Side-chain substitutions in a minibinder against a SnoaL-like protein

Target, a SnoaL-like domain-containing protein from Actinopolymorpha: MTDTTGTTETTGATETTGATDTTRADRPPSTEPGPTVSGVPAVDRYVEFWNAAAPEDQQRLAARTFADGVSSRTPIAFMRSVEELVAFRNQFAQNFPDYRFRARAEPEAHHERARLRWELVVGGTSFATGTDVLRLDDAGLITEITGFLDRPPEGFGHHEHD

Starting design, a minibinder of 73 residues: SDLSFEEQFEELLSYFPDEHKEDFREVVKKRKKMTEKEVLREFREVSKKHGMSPYQTAFILFFFQFFYNQDRR

The site on the target was largely hydrophobic. A helical stretch presented E84, F88, Q91, F92 and N95, with F96 just beyond, and the strands supplied V122, F127 and L149. One loop ran from P75 to R80, and another carried P153, G155 and F156. The binder met this surface mainly with its fourth helix, including F59, F62, F63, F66 and F67, and with Y15 and F16 around the end of its first helix.

All structures, and all judgments of whether binding rose, fell or held, came from computation rather than measurement. Each candidate was made from the best design so far, the incumbent, and compared with it. Substitutions always refer to the binder.

1. The Q56L+L61I variant was predicted to gain affinity. In the fourth helix, Q56 had hydrogen-bonded to the backbone of target G155 and rested on F156; leucine traded that bond for nonpolar contact with both. Position 61, previously without a steady contact, now grazed target N95, and binder Q65 gained a hydrogen bond to that residue. Neither substitution could be credited separately, and both were carried forward.

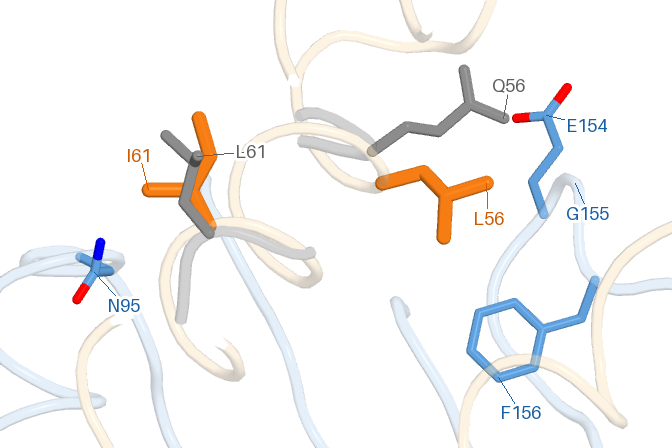
Q56L+L61I near target N95, G155 and F156, with old side chains gray, new ones orange and target residues blue. The close-ups each come from a single predicted structure, whose polar contacts are dashed; the text counts only contacts that most of the models share.

2. With P17L+F59W, the binder likely ranked far below the incumbent. Loop residue P17 had only brushed target G155, whereas F59 had sat among target F92, F96, F127 and F156. The variant could not be placed reliably on the target. Tryptophan may have been too large for that enclosure, although removing the proline could also have disturbed the loop.

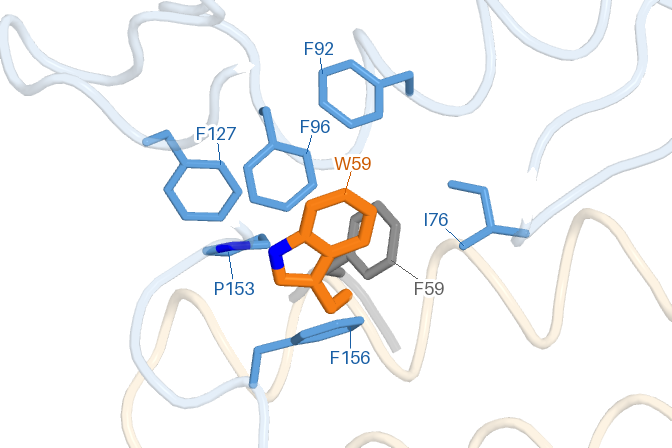
F59W with target F92, F96, F127 and F156.

3. The predicted effect of F16G+Q70N on target engagement was a reduction. Loop residue F16 had lain against target F156, while Q70, in the fourth helix, had been marginally in touch with target E84. No dependable pose emerged. Glycine removes a hydrophobic side chain and loosens the backbone, a plausible cost, but the shortening at position 70 may have contributed.

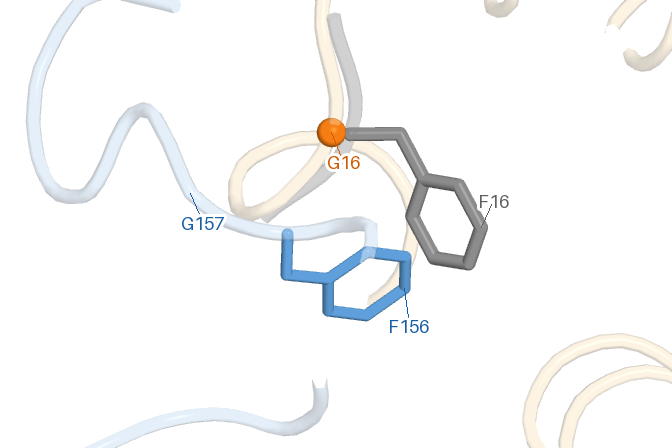
F16G beside target F156 and G157.

4. After L56I, computed affinity was essentially unchanged. The β-branched isomer kept contact with target F156 and exchanged G155 for F127, while binder F66 lost touch with target M79. The position apparently accepted either aliphatic shape, and the incumbent stayed.

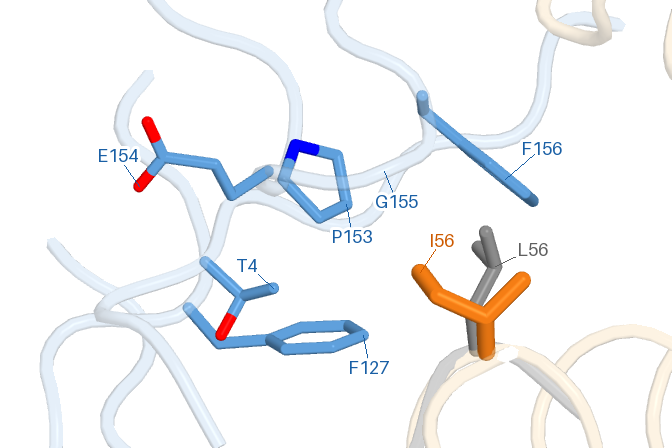
L56I with target F127, G155 and F156.

5. Under P17R+Q70R, the modelled affinity hardly moved. R70 turned a glancing contact with target E84 into packing and a salt bridge. R17 skimmed target G157 instead of G155, and binder Y15 lost contact with target H159. An ion pair at the edge of a site often yields little, because water already solvates both charges well. Neither arginine was kept.

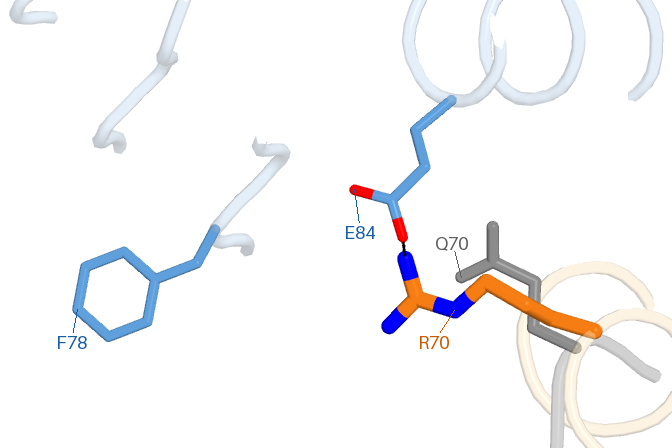
Q70R with target F78 and E84.

6. Carrying F59L, the binder was predicted to bind far better than the incumbent. Leucine retained target F96 and F156 but gave up F92 and F127. Elsewhere, binder L12 reached target F156, F67 met target I76, and Q70 hydrogen-bonded to the backbone of target F78, though F66 left target Q91. The smaller hydrophobic side chain probably let the surrounding interface seat more closely. This candidate became the incumbent.

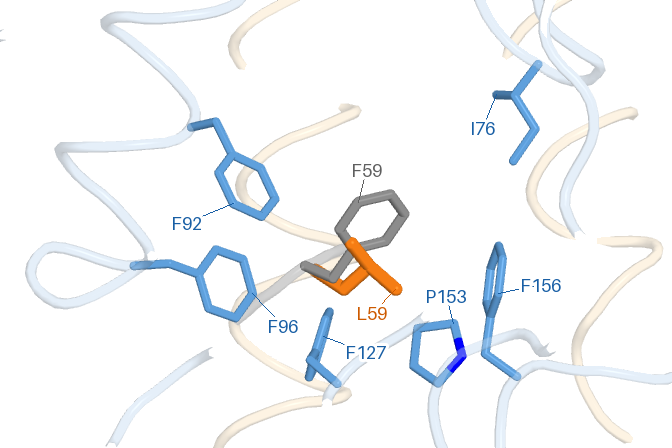
F59L among target F92, F96, F127 and F156.

7. The L12F+Q70L variant was expected to lose affinity. In the first helix, F12 touched the same target residues as L12, namely I76 and F156. L70 lay against target E84 but could not reproduce glutamine's hydrogen bonds to that carboxylate and the F78 backbone. Binder F67 also lost target I76, while Y15 gained a bond to the target P75 backbone. A nonpolar group facing polar partners was a plausible, though unisolated, liability.

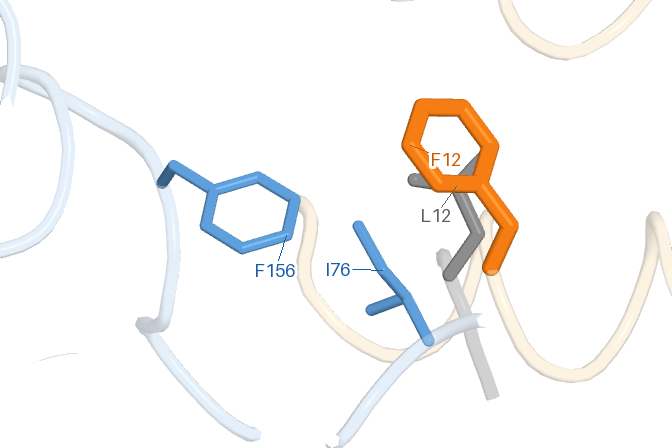
L12F with target I76 and F156.

8. With F62A, the binder likely fell far below the incumbent. From the middle of the fourth helix, the F62 ring had spanned target F88, Q91, F92 and N95; with alanine, no trustworthy pose was found. Because this substitution came alone, it marked F62 as a probable anchor, covering a surface that a methyl group could not fill.

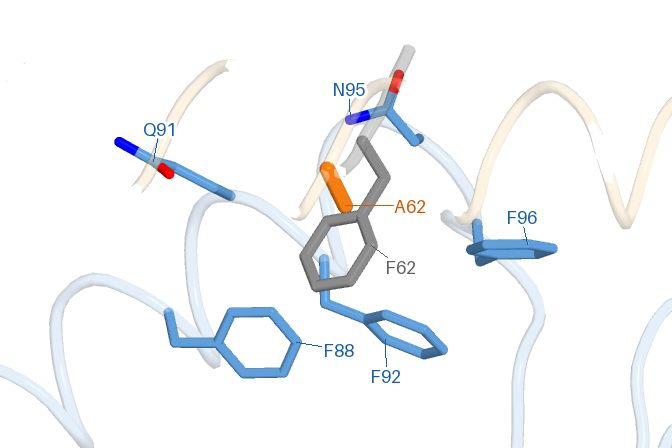
F62A with target F88, Q91, F92 and N95.

9. The computed effect of F16L+Y55K on target engagement was an improvement. L16 preserved the contact with target F156. Early in the fourth helix, Y55 had leaned on target F96, V122 and F127. Lysine relinquished F96, kept the others and added a hydrogen bond to the V122 backbone. Its hydrocarbon stem and terminal amine seemed suited to this mixed surface, although the gain belonged to the pair. Both substitutions entered the incumbent.

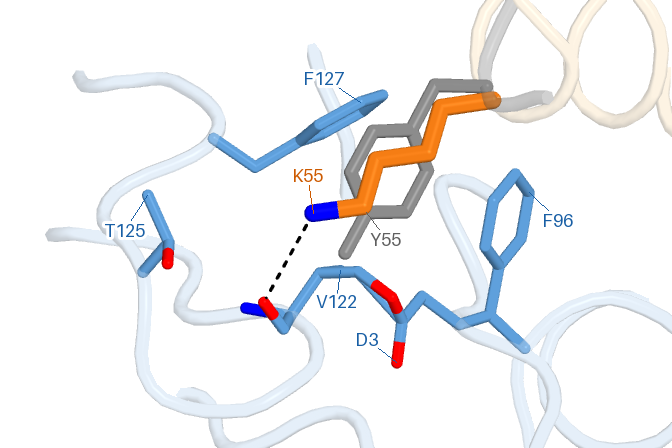
Y55K with target F96, V122 and F127.

10. After Q8E+F62A, predicted affinity was sharply reduced. Q8, in the first helix, had hydrogen-bonded to the backbone of target F78; glutamate merely skirted I76, F78 and R80. A62 retained only target N95, and binder Q70 lost its bonds to target F78 and E84. New contacts from binder K55, L59 and F66 evidently did not compensate. Given candidate 8, the missing ring could have sufficed to explain the decline.

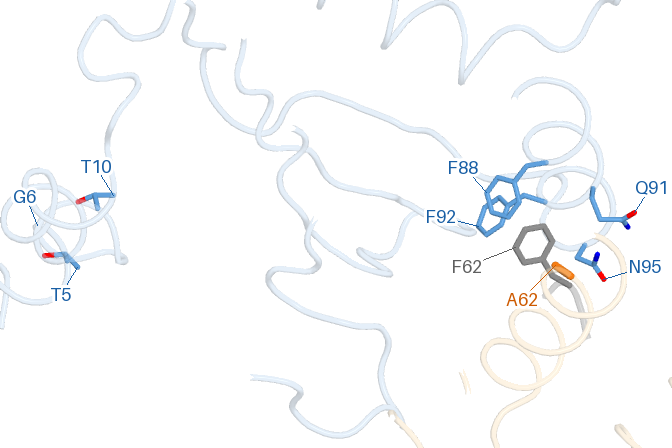
F62A with target F88, Q91, F92 and N95 in the Q8E+F62A variant.

11. Under S1W+L56Q, the expected affinity stayed about level. The N-terminal serine had had no steady partner, whereas tryptophan lay on target R73 and F78. Q56 kept target F156 and hydrogen-bonded to the E154 backbone. Either position 56 tolerated glutamine or the tryptophan offset a loss, so leucine's share in the gain of candidate 1 remained uncertain. The incumbent was retained.

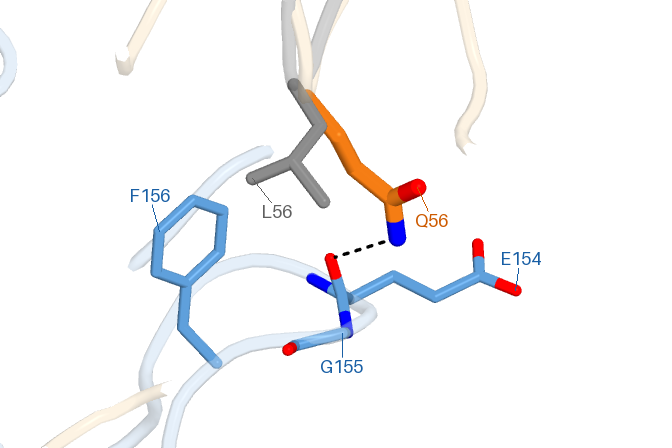
L56Q with target E154, G155 and F156.

12. Carrying L12F+E45K, the binder was modelled as binding much like the incumbent. F12 again met target I76 and F156, and position 45, in the third helix, had no steady target contact with either charge. Binder Q70 lost its hydrogen bonds without evident penalty. This shifted suspicion in candidate 7 toward Q70L, but suggested that lost bonds were not the whole explanation. Neither substitution was adopted.

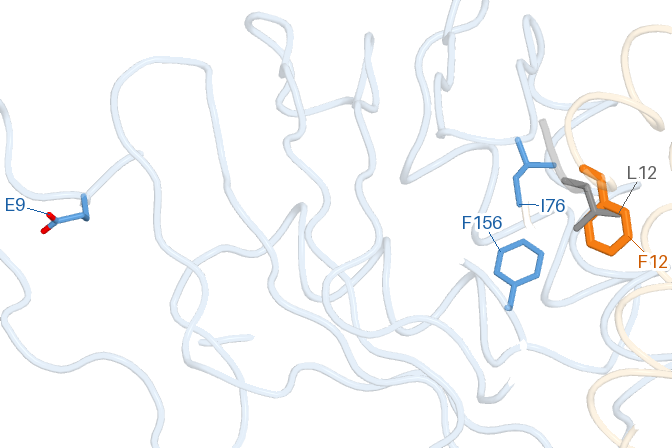
L12F with target I76 and F156 in the L12F+E45K variant.

13. The Q8V+S14F variant was predicted to lose a great deal of affinity. Valine, lacking a polar side chain, forfeited the bond to the target F78 backbone and only grazed I76. In the same helix, F14 settled against target H158, which serine had hardly reached. Binder Q70 also lost its bond to F78, and binder D2 its salt bridge with target R80. The loss of this polar network was a likely cause, though S14F could not be excluded.

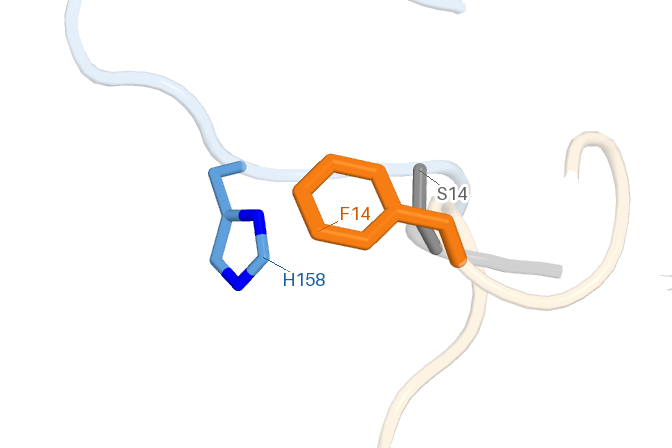
S14F beside target H158.

14. With Q8E+K21A, the binder likely ranked below the incumbent. Position 21, in the second helix, had no steady target contact before or after, making Q8E the likelier cause. Glutamate lost the bond to the target F78 backbone, and binder Q70 again lost its bonds to target F78 and E84. Glutamine can donate a hydrogen bond and charged glutamate cannot, which may explain why their similar shapes did not suffice.

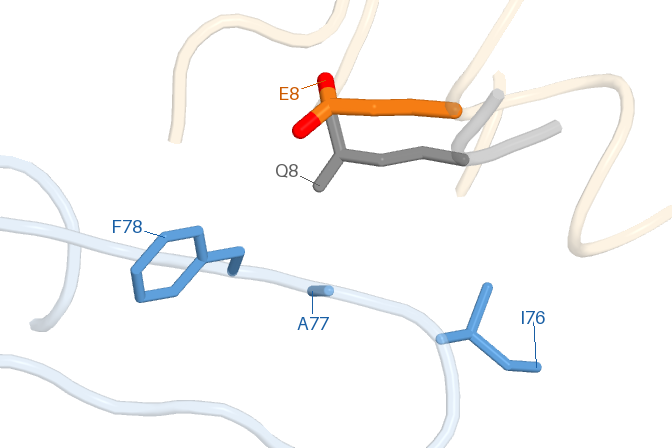
Q8E with target I76, A77 and F78.

15. The predicted effect of R73Q on target engagement was negligible. The binder's C-terminal arginine had only brushed target E83, and glutamine made no lasting contact. The terminal positive charge appeared dispensable, and the incumbent stood.

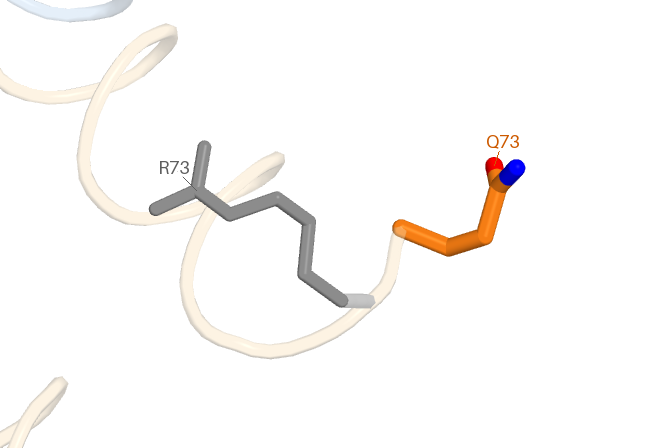
R73Q with the old binder laid onto the new pose and no target residue close enough to be drawn.

16. After L16W+L59D, computed affinity was greatly reduced. The binder adopted a different pose, in which W16 had no steady contact in place of leucine's with target F156. L59 had nestled among target F96, F127, P153 and F156, but D59 lay against P75. Burying a carboxylate among nonpolar rings is costly and probably disfavored the earlier pose, although the bulky tryptophan may have shared responsibility.

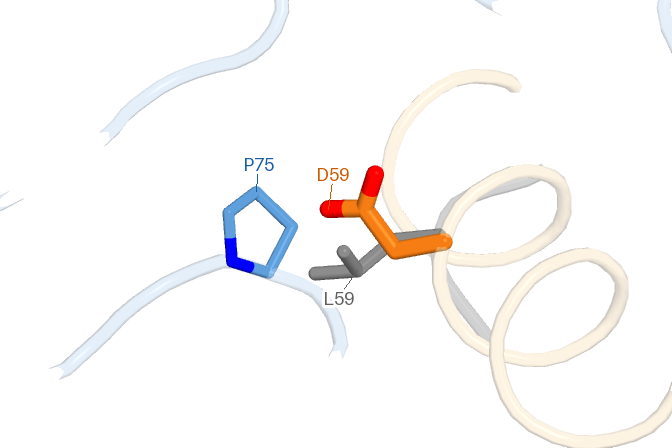
L59D with target P75, the old binder laid onto the new pose.

The best design overall was candidate 9, which carried F16L+Y55K+Q56L+F59L+L61I. It was predicted to bind far better than the starting design, with a confidently modelled interface.

Final sequence: SDLSFEEQFEELLSYLPDEHKEDFREVVKKRKKMTEKEVLREFREVSKKHGMSPKLTALIIFFFQFFYNQDRR

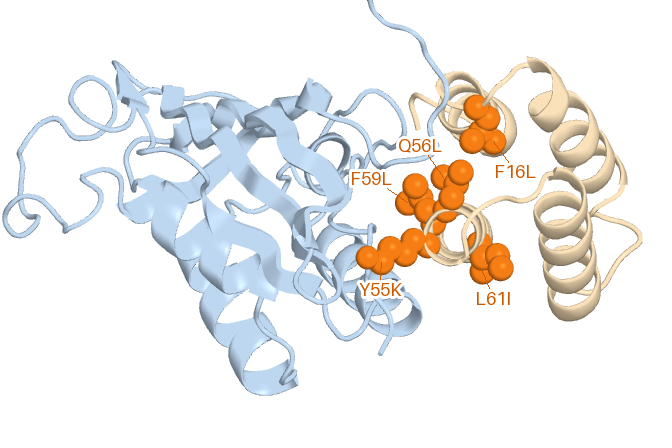
The whole final complex, with the target pale blue, the binder pale orange and side chains that differ from the start as orange spheres.

Against this target, the predictions favored a hydrophobic core of well-matched sizes. Binder positions 59 and 62 gave the clearest evidence: leucine at 59, among target F96, F127 and F156, and phenylalanine at 62, across target F88, Q91, F92 and N95. Binder Y15, F63, F66 and F67 extended the core over target I76, A77, M79 and F88, but were never varied. Around target F156, leucine suited binder positions 12, 16 and 56, with some latitude at 12 and 56.

At the rim, the predictions favored polar groups able to reach the target backbone: glutamine at binder positions 8 and 70 beside F78 and, with the credit shared, lysine at 55 beside V122. Alanine at 62 was the clearest thing to avoid. On the evidence of paired substitutions, the predictions also disfavored tryptophan or aspartate at 59, glycine or tryptophan at 16, glutamate or valine at 8, and leucine or asparagine at 70. Candidates that added a peripheral salt bridge or a terminal aromatic contact showed no net predicted gain.